Nanobody mutations against a DUF6088 family protein

The target is a DUF6088 family protein from unclassified Neochlamydia, possibly a single domain of it: MRQSIEIAVKNRIIEQGRGWCFTPMHFSDLGSDTSIRKSLSQLQKQNIIRRLDQGVYDYPKIHDLLSTLPPRFE

The starting nanobody, numbered sequentially rather than by an antibody scheme: QVQLVETGGGLVQAGGSLRLSCAASGNISNAQVLGWYRQAPGKQRELVAAILPLGDTYYADSVQGRFTISRDNAKNAVYLQMNSLTPEDTAVYFCNARFGGEYYYDPSDDYWGQGTQVTVSS

Modelled complex:
Amino acid sequence: MRQSIEIAVKNRIIEQGRGWCFTPMHFSDLGSDTSIRKSLSQLQKQNIIRRLDQGVYDYPKIHDLLSTLPPRFE
Amino acid sequence: QVQLVETGGGLVQAGGSLRLSCAASGNISNAQVLGWYRQAPGKQRELVAAILPLGDTYYADSVQGRFTISRDNAKNAVYLQMNSLTPEDTAVYFCNARFGGEYYYDPSDDYWGQGTQVTVSS
Repeated sequence: MRQSIEIAVKNRIIEQGRGWCFTPMHFSDLGSDTSIRKSLSQLQKQNIIRRLDQGVYDYPKIHDLLSTLPPRFE
Repeated sequence: QVQLVETGGGLVQAGGSLRLSCAASGNISNAQVLGWYRQAPGKQRELVAAILPLGDTYYADSVQGRFTISRDNAKNAVYLQMNSLTPEDTAVYFCNARFGGEYYYDPSDDYWGQGTQVTVSS
């Protein structure tokens, strides 16, 4: 029961599809900001979504994950 | 820190099958990508197959329909079933685990095995 928000967040991410970039605001109808941020953190720890920046995530395209080239040094 | 060890390679006649296994010393259940790569003499290492946390899989066109990647989280292992082998499949096969989770690739997130030789005779 207490995991219904994480499941709802995950289901919306899957429904939107790979390539979707999002923030906690895209889930504001599902629960409190705190619970949504915690859900996104948990999904990122499971490597279901990728963190692009603080508070910004994507559901990555498979091709983007399978690159064998490292990022260039800056 | 994760160490990966491949087994199951060897010599096989064309048309035959092999099953490669990759045992991990650390938990790989939350890896961003688990995969098999191969490198033939004089060629670049190429991705063969990958499996993602929700079960999505990818296969190179050259192996689609003949190879199957799978994972067993309880045994902390990943497998590659190779059927209908041809001499073109001859290579060293490497297991890979990528732990990522961030946008930018960090080489320290990639772990590689030492490789297992697969040789397919005509």

All structures and outcomes here come from computation, not from experiments.

1. Problem: What does P53I + G101S do to the starting design? Solution: Predicted affinity decreases. Originally, CDR2's Pro53 rests against target Asn47, while the backbone of CDR3's Gly101 hydrogen-bonds to target Gln44, Asn47 and Arg51. The variant has no reliable pose, but both mutations could disturb loop shape. The starting design remains the current lead.

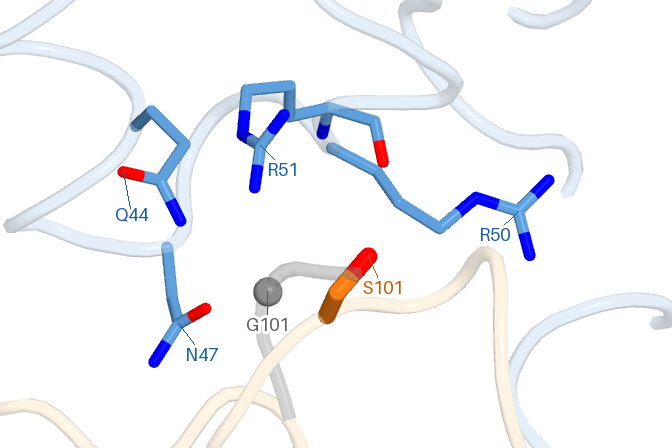
G101S overlaid on the earlier pose near target Gln44, Asn47 and Arg51, with old side chains gray, new ones orange and target residues blue. In every panel, a dashed line is a polar contact in that particular model; the text goes by what most predictions agree on, which may be fewer bonds.

2. Problem: How does Q32H + G100Y + Y103E fare? Solution: It is expected to be a weaker binder. In the current lead, Gln32 touches target Asn47 and Leu65, and Tyr103 lies against target Arg50 and Leu52. Losing that ring or crowding the loop at 100 might hurt, though no dependable pose emerges.

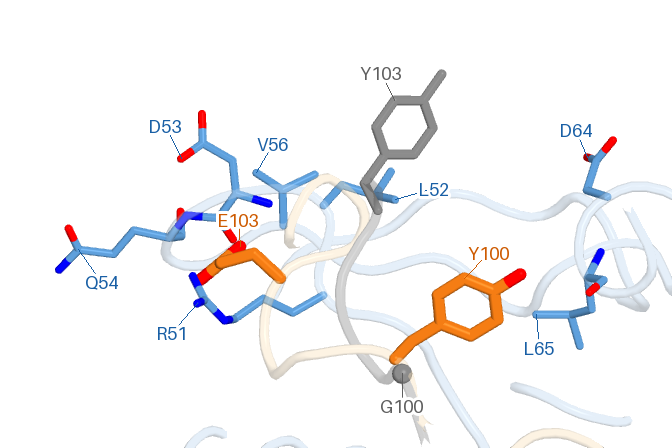
Y103E and G100Y overlaid on the earlier pose near target Arg51, Leu52 and Leu65.

3. Problem: What follows from A31S + G101E? Solution: The pair is predicted to impair binding. Binder Ala31 only grazes target Asn47, so suspicion falls on Gly101, whose hydrogen-bonding backbone may not accommodate a side chain. The new contacts are uncertain.

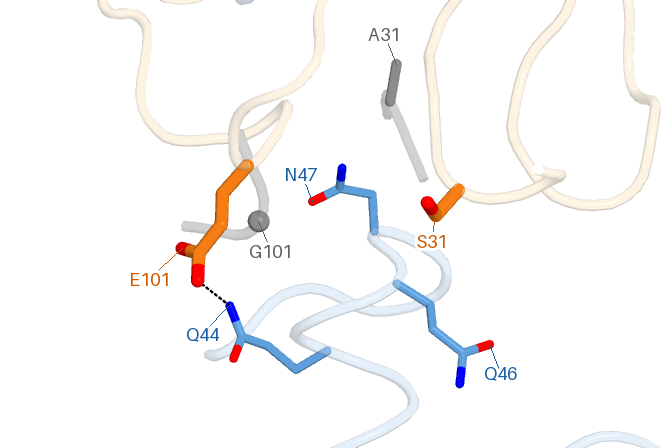
G101E and A31S beside target Gln44, Gln46 and Asn47.

4. Problem: What about P53M + R98H? Solution: Predicted affinity falls. Binder Arg98 normally hydrogen-bonds to the backbone of target Leu65. Histidine may be too short for that, and methionine lacks proline's rigidity, but without a trustworthy pose neither can be singled out.

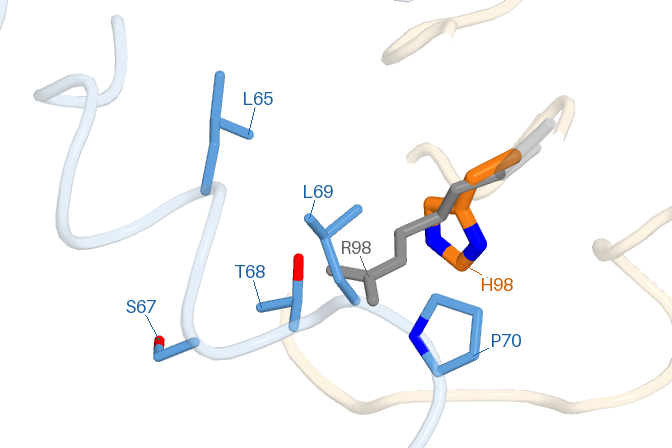
R98H near target Leu65 and Thr68.

5. Problem: How does L54Y + G101S compare? Solution: It is expected to be a much weaker binder, and its pose is unresolved. Binder Leu54 nestles against target Ile14 and Ile48. Design 1 shares G101S and loses less, hinting that tyrosine fits this greasy patch poorly.

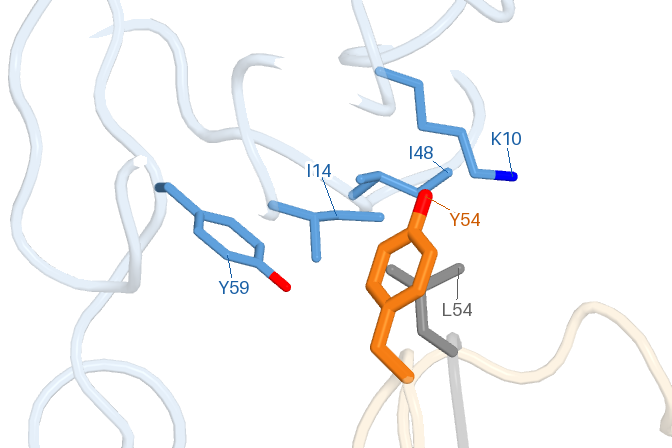
L54Y near target Ile14, Ile48 and Tyr59.

6. Problem: What happens with L52K + D56T + P107D? Solution: Predicted affinity decreases sharply. The current lead's Leu52 contacts target Leu65, Asp56 forms a salt bridge with target Arg18, and Pro107 has no lasting contact. No convincing pose results, but adding a positive charge near Arg18 while removing a negative one is plausibly costly.

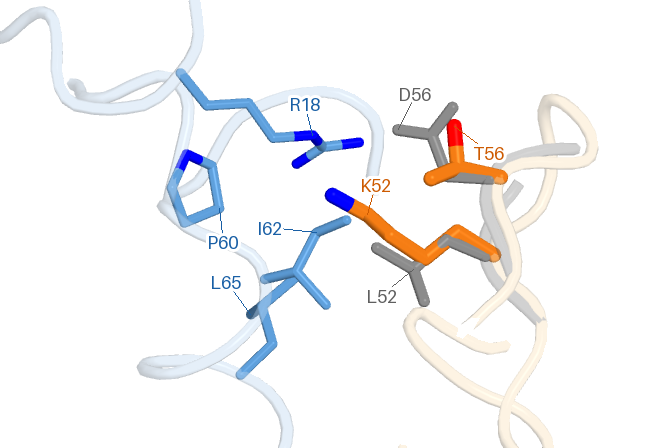
L52K and D56T overlaid on the earlier pose near target Arg18, Ile62 and Leu65.

7. Problem: Does L52I + D56Y change anything? Solution: Predicted affinity is about the same. Binder Ile52 reaches target Ile62 and Leu66 as well as Leu65, while Tyr56 keeps the Ile62 contact but loses the salt bridge. The gain and loss may cancel, and the current lead stays.

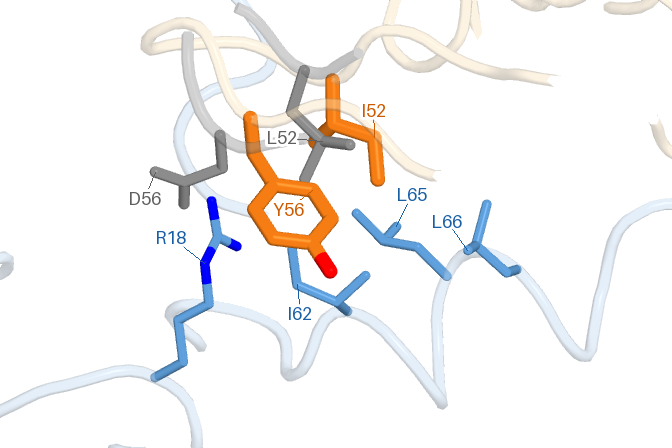
L52I and D56Y with target Arg18, Ile62, Leu65 and Leu66.

8. Problem: What is the effect of A31G + Y58I + Y105R? Solution: These mutations are predicted to impair binding. They remove two binder rings from nonpolar surfaces: Tyr58 from target Leu66, and Tyr105 from target Leu69 and Pro70. Poorer packing is a possible cause, though the variant cannot be placed reliably.

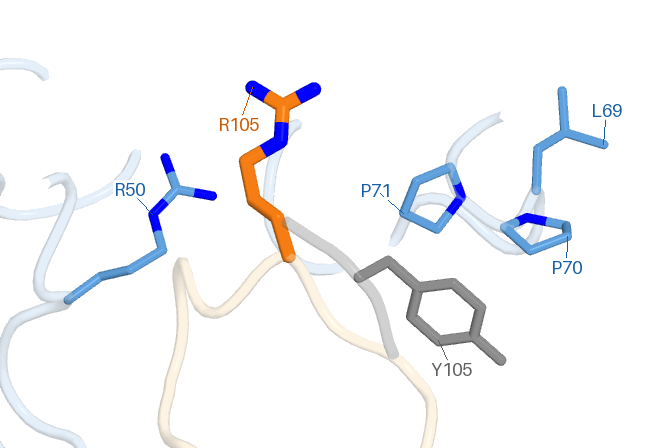
Y105R overlaid on the earlier pose near target Arg50, Leu69 and Pro70.

9. Problem: How does N30G + L52A + Y58Q perform? Solution: It is expected to bind about as well and is not carried forward. Binder Gly30 loses target Gln46 but keeps the backbone hydrogen bond to Asn47, which needs no binder side chain. Binder Ala52 and Gln58 trade target Leu65 and Leu66 for Ile62, perhaps compensating.

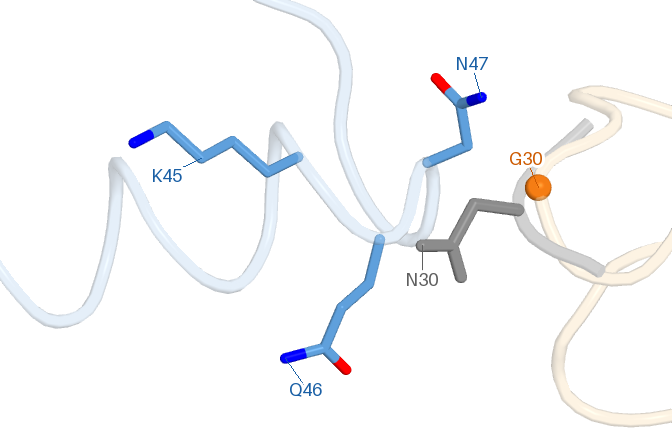
N30G beside target Lys45, Gln46 and Asn47.

10. Problem: And V33T + Y103P? Solution: Predicted affinity hardly moves, so the current lead stands. Binder Thr33, similar in shape to valine, still touches target Leu66. Binder Pro103 retains target Leu52 but loses Arg50 and the backbone bond to Arg51, and Glu102's salt bridge disappears too. The contacts do not explain the tolerance.

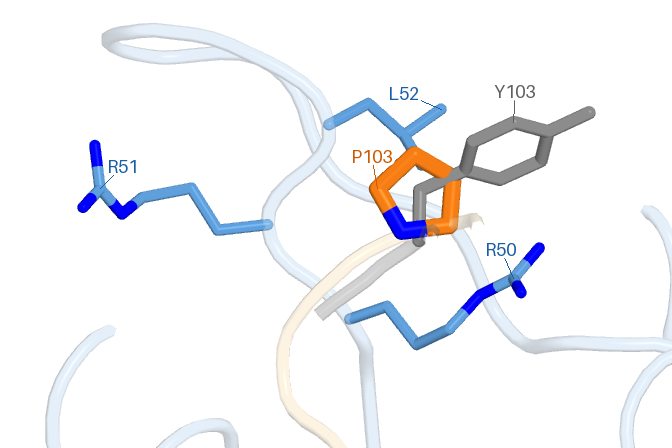
Y103P beside target Arg50, Arg51 and Leu52.

11. Problem: Where does L52P + R98E land? Solution: It is predicted to impair binding severely, with no settled pose. Proline may distort CDR2 beside target Leu65, and glutamate cannot donate the hydrogen bond that binder Arg98 gives to that residue's backbone.

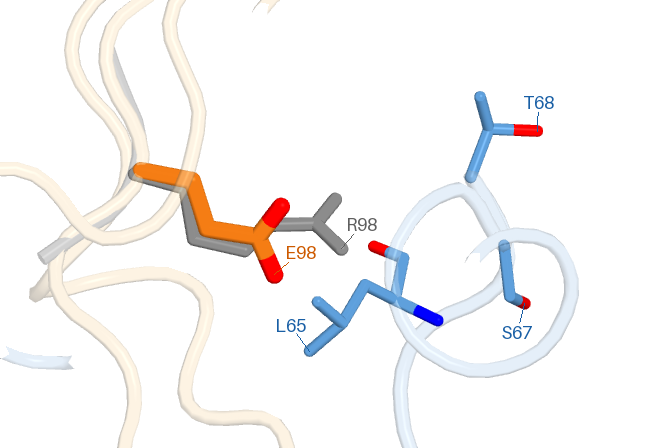
R98E overlaid on the earlier pose near target Leu65 and Thr68.

12. Problem: What comes of P53Y + G101P? Solution: Predicted affinity decreases. Both binder positions originally meet target Asn47. Proline at 101 removes a backbone NH and restricts the loop, which could break its hydrogen bonds, but the pose is too uncertain to tell.

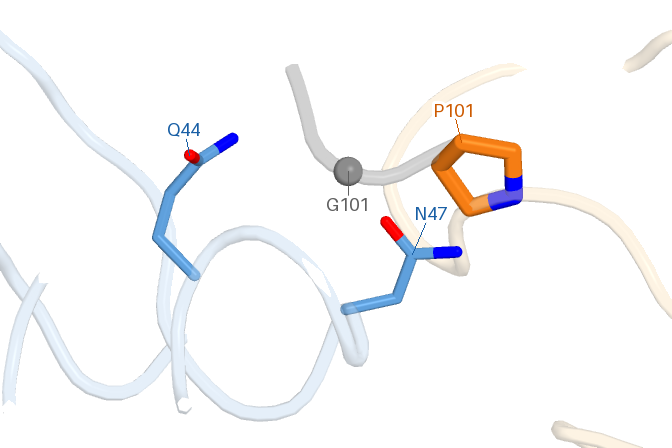
G101P near target Gln44 and Asn47.

13. Problem: How does A31L + V33T + Y104F do? Solution: It is expected to be a far weaker binder. V33T is tolerated in design 10, pointing to the other mutations or the combination. Yet binder Ala31 merely brushes the target and Tyr104 has no persistent contact, so with no credible pose the cause stays open.

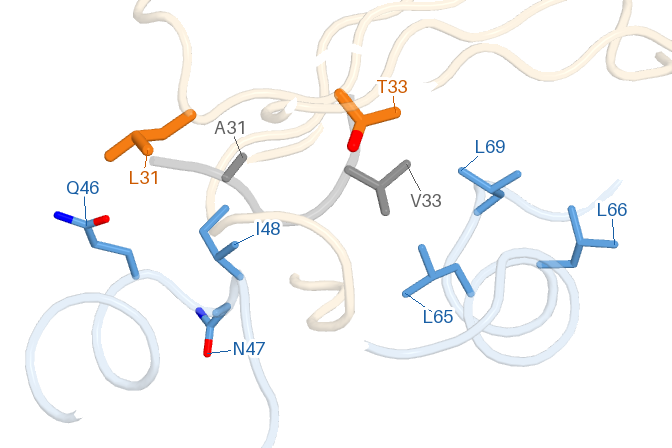
V33T and A31L near target Asn47, Leu65 and Leu66.

14. Problem: What does V33Y + A50Y do? Solution: Predicted affinity drops. The binder's small Val33 and Ala50 both touch target Leu66, and two tyrosines may overfill that space, although the variant's placement is unclear.

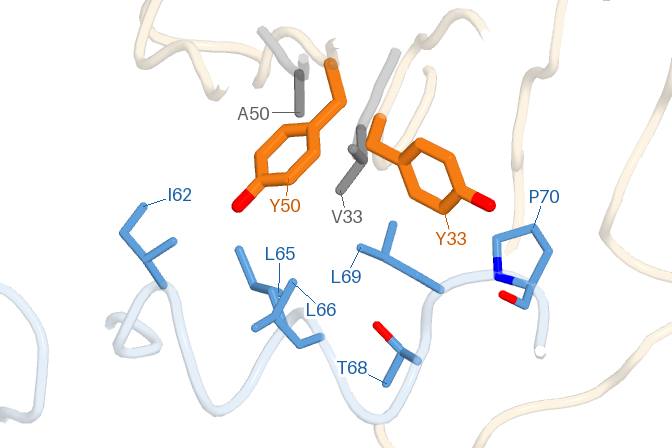
V33Y and A50Y around target Leu65 and Leu66.

15. Problem: What results from L52F + E102D? Solution: The pair is predicted to improve binding and becomes the current lead. Binder Phe52 spans target Ile62, Leu65 and Leu66, where leucine met only Leu65, while the shorter Asp102 loses the salt bridge to target Arg51. Binder Pro53 also gains target Ile48. Broader hydrophobic contact may outweigh the lost bridge, but neither mutation is tested alone.

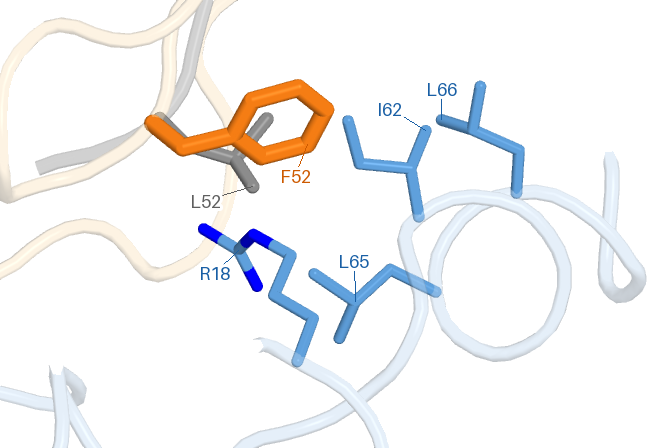
L52F with target Arg18, Ile62, Leu65 and Leu66.

16. Problem: How does Q32F + F52E + R98F compare with design 15? Solution: It is expected to be a weaker binder. Binder Phe32 adds target Arg50, and Glu52 pairs with target Arg18 but loses Leu66. Binder Phe98 touches target Leu69 in place of hydrogen bonds to Leu65 and Thr68. Those lost bonds, and a charge beside nonpolar residues, may outweigh the gains.

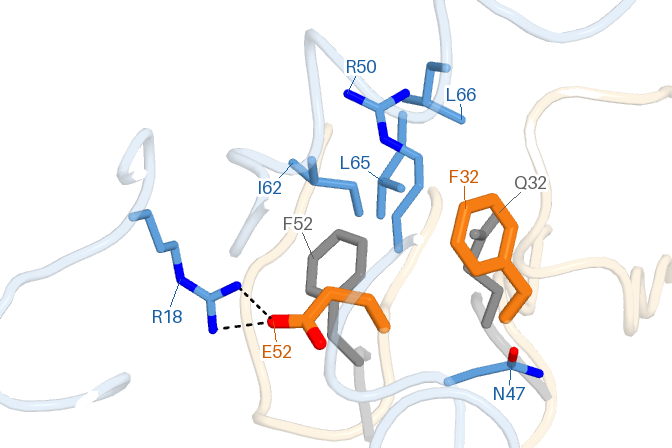
F52E and Q32F near target Arg18, Arg50, Ile62 and Leu65.

17. Problem: What does F52V + R98K + D102E do to design 15? Solution: Predicted affinity increases, making this the current lead. Binder Val52 keeps target Ile62 and Leu65 but not Leu66. Lys98 gives up the bonds to the target backbone, yet hydrogen-bonds to and lies against target Thr68. The longer Glu102 restores the bridge to target Arg51, and Pro53's backbone gains a bond to target Arg18. Any of these may contribute.

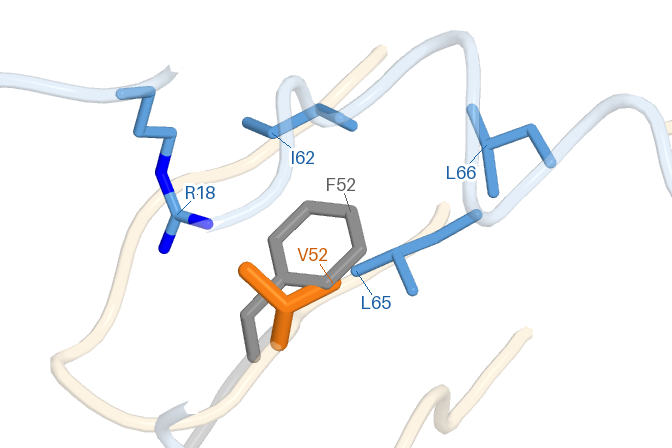
F52V with target Arg18, Ile62, Leu65 and Leu66.

18. Problem: How does K98R + E102D + Y103S alter design 17? Solution: It is predicted to impair binding and is dropped. Binder Arg98 and Asp102 make only faint contact, losing the bond to target Thr68 and the bridge to target Arg51. Ser103 swaps tyrosine's packing against target Arg51 and Asp53 for a backbone bond to Arg51, while binder Tyr104 loses its contacts. CDR3's grip appears to loosen.

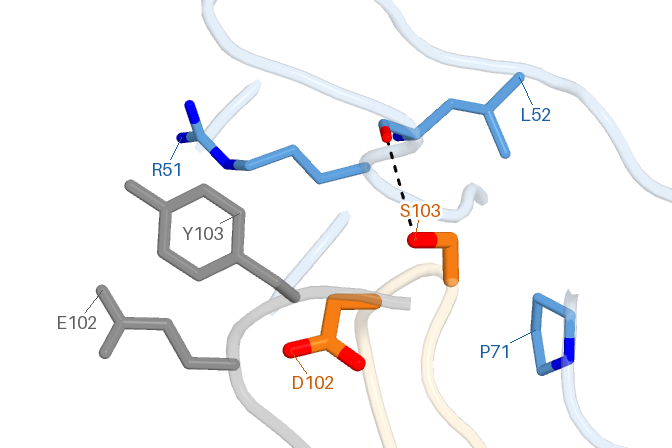
Y103S and E102D near target Arg51 and Leu52, with the old binder overlaid on the new pose.

Design 17 is the best overall. It differs from the start only by L52V + R98K and is expected to be a much stronger binder, with moderate confidence in its modelled interface: QVQLVETGGGLVQAGGSLRLSCAASGNISNAQVLGWYRQAPGKQRELVAAIVPLGDTYYADSVQGRFTISRDNAKNAVYLQMNSLTPEDTAVYFCNAKFGGEYYYDPSDDYWGQGTQVTVSS

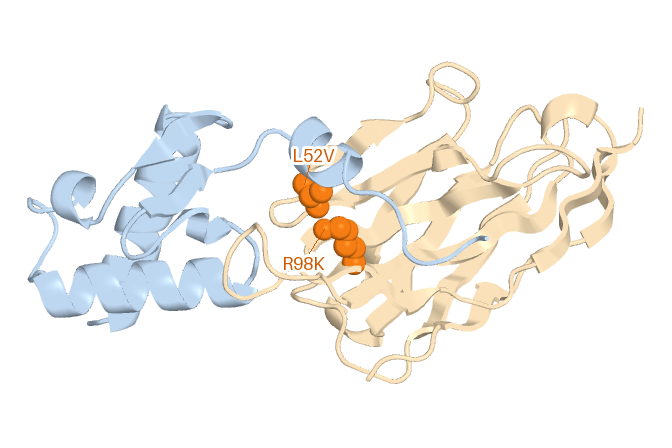
The final complex, target pale blue and binder pale orange, with side chains that differ from the start as orange spheres.

What does this target want? In CDR2, the predictions favor nonpolar side chains: valine or phenylalanine at 52 against target Ile62 and Leu65, Pro53 against target Asn47 and Ile48, and Leu54 against target Ile14, Ile48 and Tyr59. Binder Asp56 pairs with target Arg18, though that bridge appears dispensable, and binder Tyr58 and Leu47 cover target Leu66.

In CDR3, they favor a long hydrogen-bond donor at 98, such as lysine facing target Thr68, along with glycine at 101 and glutamate at 102 to reach target Arg51. Binder Tyr103 and Tyr104 lie along target Arg50 to Asp53, with Tyr104 pairing backbone to backbone with Arg51.

The predictions disfavor replacing binder Pro53 or Gly101, a charge or proline at 52, histidine, glutamate or phenylalanine at 98, and bulky rings at 33 and 50 together. Every design combines mutations, so each of these preferences is an inference.